The target was a bacterial PD(D/E)XK endonuclease domain-containing protein.

Target sequence: MIERANAFNTGIASEYLVLHKLYRLGLEAHLSQGNKKSIDIRVVLNDQKTLSIDVKSVRGYSSLIVNNVIARDNHFIVFVVYNNKFDEVGVIPEIFIVPSQDVVTLLTDFSGQKRIMKGKILDYKDKWEILRG

Starting nanobody sequence: EVQLVESGGGLVQPGGSLRLSCAASGFTFIFYNMSWVRQAPGKGLEWVATISQLGILKDYVDSVKGRFTISRDNAKKSLYLQMNSLRAEDTAVYYCAKVSFDDNNAELDYRGQGTLVTVSS

A model of the two together, with the target as the first chain:
Amino acid sequence: MIERANAFNTGIASEYLVLHKLYRLGLEAHLSQGNKKSIDIRVVLNDQKTLSIDVKSVRGYSSLIVNNVIARDNHFIVFVVYNNKFDEVGVIPEIFIVPSQDVVTLLTDFSGQKRIMKGKILDYKDKWEILRG
Amino acid sequence: EVQLVESGGGLVQPGGSLRLSCAASGFTFIFYNMSWVRQAPGKGLEWVATISQLGILKDYVDSVKGRFTISRDNAKKSLYLQMNSLRAEDTAVYYCAKVSFDDNNAELDYRGQGTLVTVSS
Repeated sequence: MIERANAFNTGIASEYLVLHKLYRLGLEAHLSQGNKKSIDIRVVLNDQKTLSIDVKSVRGYSSLIVNNVIARDNHFIVFVVYNNKFDEVGVIPEIFIVPSQDVVTLLTDFSGQKRIMKGKILDYKDKWEILRG
Repeated sequence: EVQLVESGGGLVQPGGSLRLSCAASGFTFIFYNMSWVRQAPGKGLEWVATISQLGILKDYVDSVKGRFTISRDNAKKSLYLQMNSLRAEDTAVYYCAKVSFDDNNAELDYRGQGTLVTVSS
């Protein structure tokens, strides 16, 4: 029970953090509805082009589960890592912006569960410019 | 309209070097992986190298590993291939390609005229 509530709160907090950052960067973006979709945020670039973002988050340093990620044009995974400081609301987590095409290359298979290690994505930290057309 | 314009080919002796360039326009360059492909006389297309959107991930066909380096400049919307230690087998028309993904299926778009590399004594 506590573990499920913590995962939900972390996910919601992370989606709003990413949305907050997008608006501060001058990007129009909207939360998608539903907690089981692979798309959490849509970024509107113009009438004909959108980007999609799936937000993955963890409270600690653990690898993040990335099962069912599909390499697709204009689709990104944004990783939010709290480094055991989620409850410290003044501490800013680490954010990594990774194209879905790169995510599928960087996966590690742990007995059929696909995960991404933070060490594999360090070069993607704060790469918000990839979202600007 | 997607445009890909290759340049930098020429005649070079074995062991020499060339740097190929590709100028891209008509699409948002940073949103796509980019590749080099080549076609030797009388043969089919061969994939040579691919570079990811930010240039962080690179991959090469085994025959060019250690000799060729792919790079990109997103500000200049340009793709490059540094070719060192060239061999007669590298003789081909080289094409710049935009890589599109649809549900893990990669599709290469190589609509430029290409640039000819001839490696000959």

All structures and outcomes were computed, and none was confirmed by experiment.

The first design put arginine in place of the binder's Ser100 (numbered sequentially along each chain), a CDR3 residue that grazed target Asp73. The substitution was predicted to be harmless. Arginine made the same marginal contact, apparently gaining nothing from the nearby acid, and the starting nanobody remained the reference.

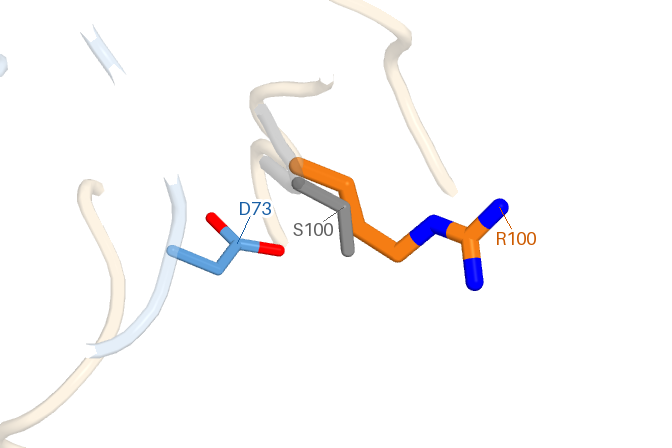
Arginine in place of Ser100 near target Asp73, with the old side chain gray, the new one orange and the target blue. Here and below, any dashes link polar atoms that lie close in one sampled model; the text counts only contacts that most of the models share.

Asparagine was next put in place of Asp103 in CDR3, which lay against target Ile70, shared a backbone hydrogen bond with Ala71 and formed a salt bridge with Arg72. This was predicted to improve binding and became the reference. Asn103 only brushed those residues, while binder Gln53 gained a hydrogen bond to target Gln101. The local contacts did not explain the gain, but the salt bridge appeared dispensable.

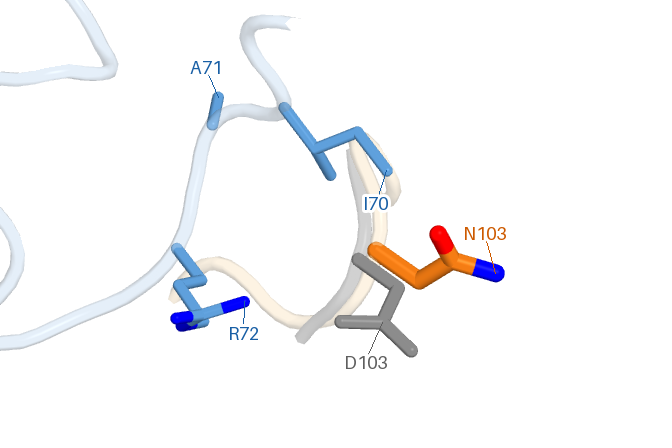
Asparagine in place of Asp103, with target Ile70, Ala71 and Arg72.

The third design combined valine in place of Tyr32, a CDR1 residue resting on target Asp73, with proline in place of Leu57, a CDR2 residue contacting target Asp102, Thr105 and Leu106. By the model, it was far less likely to bind, and it was dropped. No reliable binding geometry emerged. Proline may have distorted CDR2, although neither substitution was tested alone.

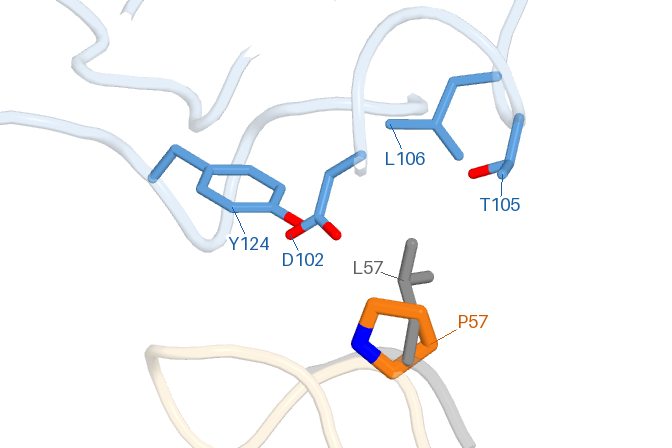
Proline in place of Leu57, with target Asp102, Thr105, Leu106 and Tyr124.

Tyrosine was tried in place of Phe101, a CDR3 residue that sat against target Ala71, Arg72 and Gln101 and hydrogen-bonded through its backbone to Asp73. Predicted binding was essentially unchanged, so phenylalanine stayed. Tyrosine preserved all these contacts, suggesting that the hydroxyl fitted but added nothing.

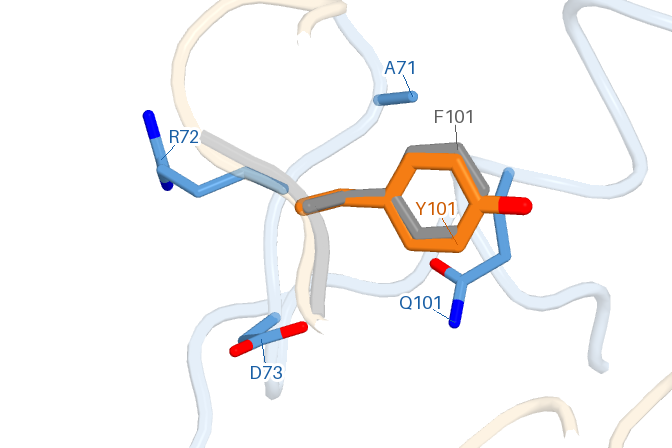
Tyrosine in place of Phe101, with target Ala71, Arg72, Asp73 and Gln101.

Another design had aspartate in place of Leu54, which reached from CDR2 to target Tyr124, Lys127 and Ile130. It was expected to be a much weaker binder and was discarded. The model could not place it reliably. Burying a carboxylate against aromatic and aliphatic side chains was probably too costly, even beside a lysine.

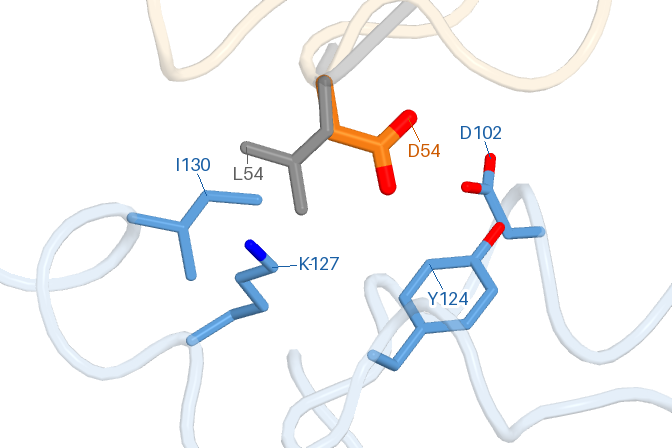
Aspartate in place of Leu54, overlaid on the reference pose, with target Asp102, Tyr124, Lys127 and Ile130.

Also in CDR2, tyrosine was put in place of Ser52, which lightly touched target Asp102. The substitution was predicted to be harmful and was not kept. Tyrosine leaned on target Gln101 and Asp102 and hydrogen-bonded to Thr105, so the contacts offered no explanation for the decline.

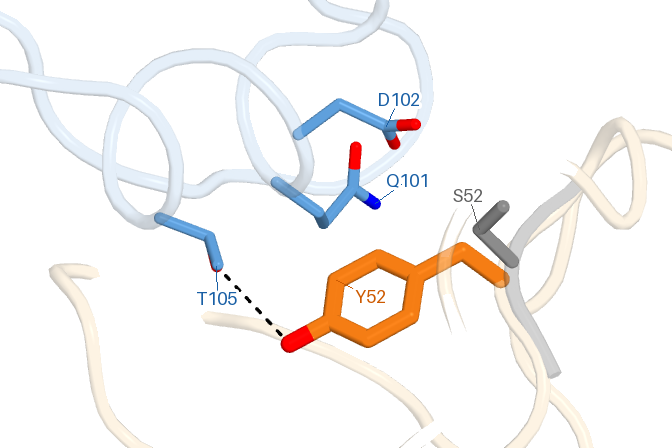
Tyrosine in place of Ser52, with target Gln101, Asp102 and Thr105.

The seventh design carried tyrosine in place of Asn104, a CDR3 residue that contacted target Ile70 and hydrogen-bonded to the Ala71 backbone through both its own backbone and its side chain. This was predicted to impair binding, and asparagine was retained. Tyrosine found no stable contact. Binder Phe101 also lost its bond to the backbone of target Asp73, and binder Leu57 lost contact with target Thr105. The small amide had probably anchored the loop.

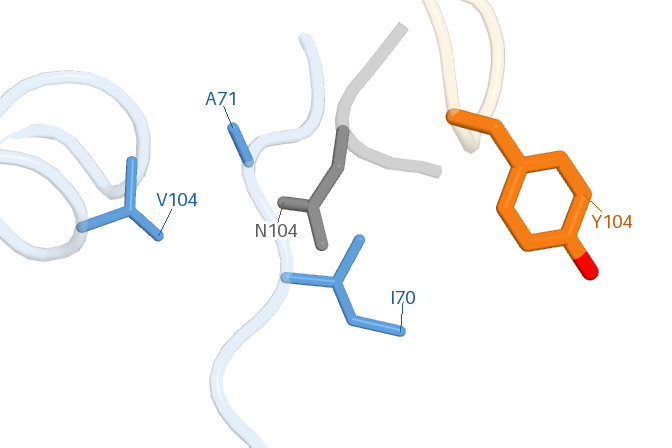
Tyrosine in place of Asn104, with target Ile70, Ala71 and Val104.

Leucine was then tested in place of the binder's Asn103, which skimmed target Ile70, Ala71 and Arg72. The model found this design about as likely to bind, and the reference stood. Leucine's contacts were equally faint. With amide and hydrocarbon interchangeable, the earlier gain here may have come from removing aspartate's charge.

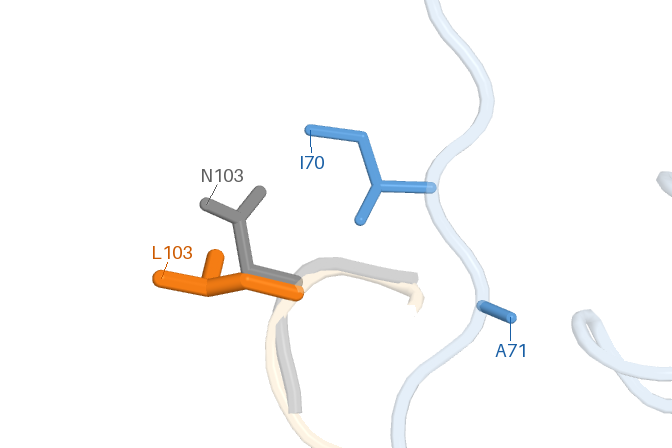
Leucine in place of Asn103, with target Ile70 and Ala71.

In CDR2, methionine went in place of Gln53, which lay against target Pro99 and Ile130 and hydrogen-bonded to Gln101. Predicted to be helpful, the substitution entered the reference. Methionine contacted all three residues without the hydrogen bond. Binder Phe31 now reached target Phe76, and binder Asn103 formed a backbone hydrogen bond with target Ala71. A flexible nonpolar chain likely suited this largely hydrophobic patch better than an amide.

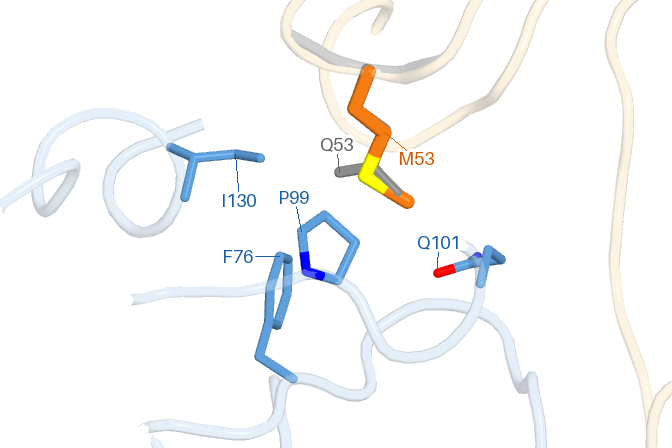
Methionine in place of Gln53, with target Phe76, Pro99, Gln101 and Ile130.

The tenth design paired aspartate in place of binder Ser52, which grazed target Asp102, with histidine in place of binder Phe101, which engaged target Ala71, Arg72, Asp73 and Gln101. The pair was predicted to impair binding severely and was rejected. No dependable complex was obtained. Repulsion between the aspartates and a more polar ring at position 101 were both plausible causes, but could not be separated.

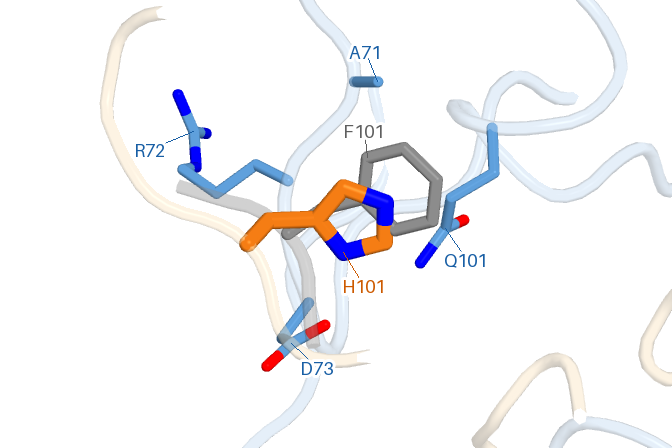
Histidine in place of Phe101, overlaid on the reference pose, with target Ala71, Arg72, Asp73 and Gln101.

Lysine in place of Ile56, a CDR2 residue resting on target Asp123 and Tyr124, was combined with leucine in place of the binder's own Asp102, a CDR3 residue that brushed target Ala71. A far weaker binder was expected, and neither substitution was kept. Its position on the target was uncertain. Lost hydrophobic packing against Tyr124 may have mattered, though the leucine could also have contributed.

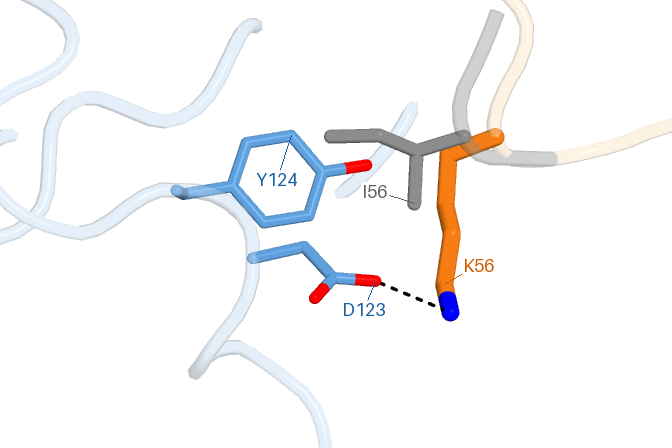
Lysine in place of Ile56, with target Asp123 and Tyr124.

Next came isoleucine in place of Thr28, which contacted target Gly133 from CDR1, together with glutamate in place of binder Asp102, beside target Ala71. By the model, this design was more likely to bind, and it became the reference. Ile28 touched target Lys49 as well as Gly133, Glu102 grazed target Ala71 and Arg72, and binder Asn103 lost its backbone bond to Ala71. Extra packing on the lysine may have helped, but neither substitution could be credited alone.

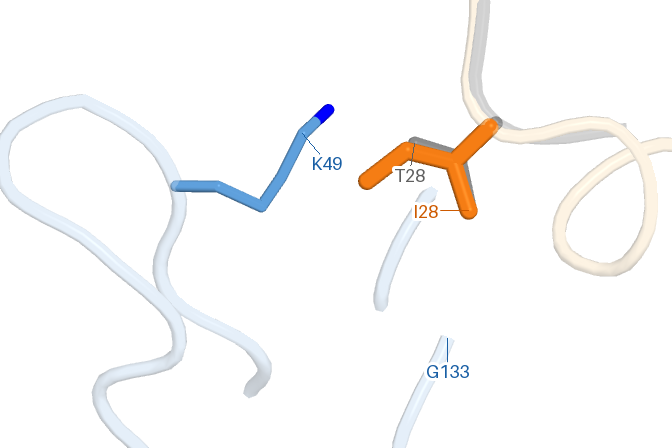
Isoleucine in place of Thr28, with target Lys49 and Gly133.

Glutamate was tried in place of binder Asn104, which still lay on target Ile70 and hydrogen-bonded to Ala71. This was predicted to be harmful and was set aside. Glutamate kept the Ile70 contact but lost the hydrogen bonds. As with tyrosine, the likely cost was losing asparagine's fit to the target backbone, to which a carboxylate cannot donate a hydrogen bond.

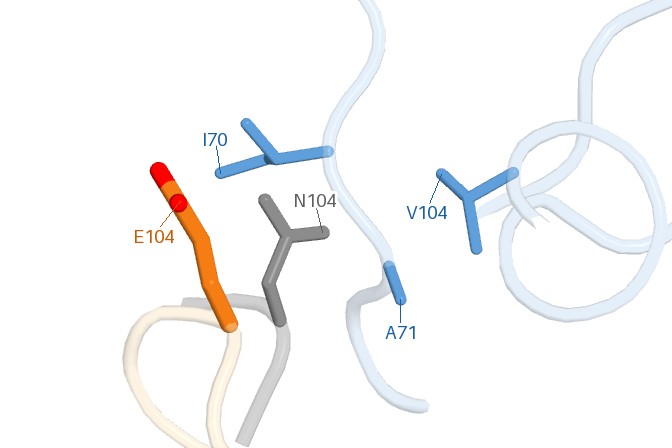
Glutamate in place of Asn104, with target Ile70, Ala71 and Val104.

The fourteenth design returned glutamine in place of binder Met53, which by then contacted target Phe76, Pro99 and Ile130. It was expected to be a weaker binder, so methionine stayed. Glutamine recovered its hydrogen bond to target Gln101, but neither it nor binder Phe31 packed against Phe76. Nonpolar coverage again seemed worth more here than the polar bond.

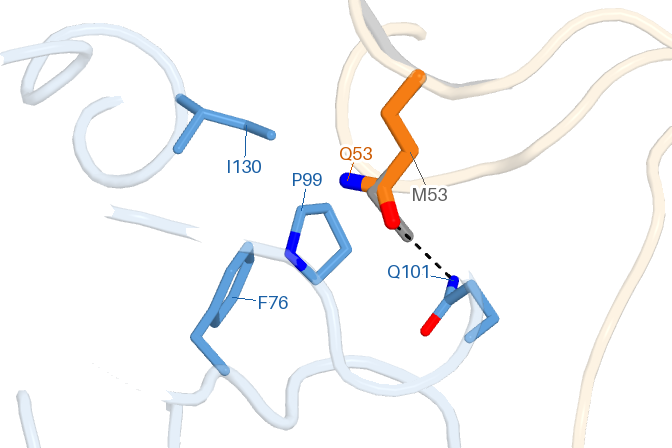
Glutamine in place of Met53, with target Phe76, Pro99, Gln101 and Ile130.

In CDR1, leucine was put in place of Phe31, which touched target Leu45, Lys49, Leu51, Phe76 and Gly133. The substitution was predicted to improve binding and was carried forward. Leucine retained only Lys49, Leu51 and Phe76, while binder Tyr32 gained a hydrogen bond to Lys49. The smaller side chain may have made room for that bond while still covering the hydrophobic patch.

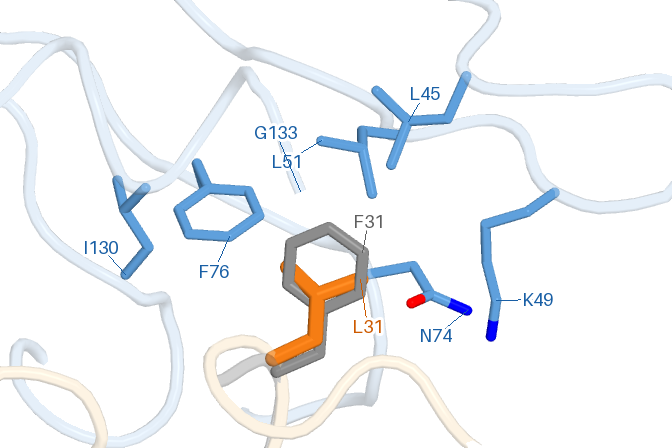
Leucine in place of Phe31, with target residues including Leu45, Lys49, Leu51 and Phe76.

Proline was tested in place of binder Phe101, which still rested on target Ala71, Arg72 and Gln101 with its backbone bonded to Asp73. The model found the design far less likely to bind, and the reference was kept. No trustworthy arrangement of the complex emerged. Proline lacks both the aromatic ring and the backbone NH shared by phenylalanine and tyrosine, and either loss could have been responsible.

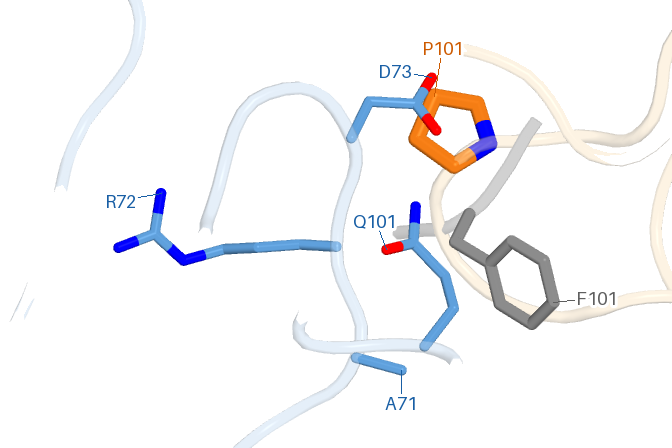
Proline in place of Phe101, overlaid on the reference pose, with target Ala71, Arg72, Asp73 and Gln101.

The best design overall carried isoleucine in place of Thr28, leucine in place of Phe31, methionine in place of Gln53, glutamate in place of Asp102 and asparagine in place of Asp103. It was expected to be a far stronger binder than the starting nanobody, and its interface was modelled with confidence.

Final nanobody sequence: EVQLVESGGGLVQPGGSLRLSCAASGFIFILYNMSWVRQAPGKGLEWVATISMLGILKDYVDSVKGRFTISRDNAKKSLYLQMNSLRAEDTAVYYCAKVSFENNNAELDYRGQGTLVTVSS

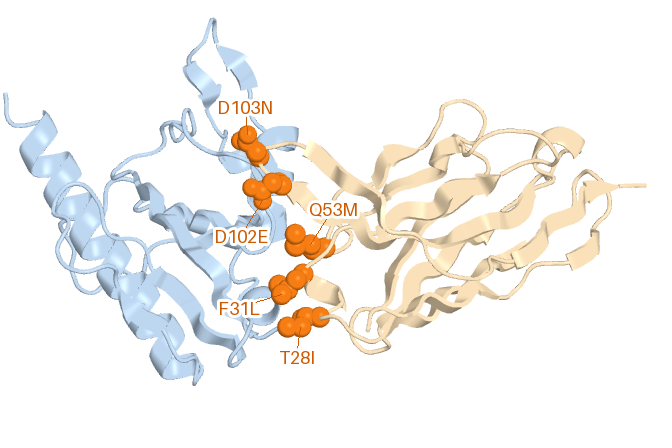
The final complex, with the target pale blue, the binder pale orange and side chains differing from the start as orange spheres.

The predictions favored a largely nonpolar surface on CDR1 and CDR2. Binder Leu31 and Met53 met at target Phe76, binder Ile30, Met53 and Leu54 covered target Ile130, and binder Ile56 and Leu57 lay against target helices. Binder Ile28 and Tyr32 engaged target Lys49. In CDR3, the model preferred phenylalanine or tyrosine at 101, backbone-bonded to target Asp73, an uncharged residue over aspartate at 103, and asparagine at 104 to hold the backbone of target Ala71.

The predictions disfavored aspartate at binder position 54, tyrosine at 52, glutamine at 53, proline at 101, and tyrosine or glutamate at 104. Val32 with Pro57, Asp52 with His101, and Lys56 with Leu102 were also disfavored in the binder, but were tested only as pairs. Overall, well-fitted hydrophobic side chains and hydrogen bonds to the target's backbone appeared to matter more than added bulk or charge pairing.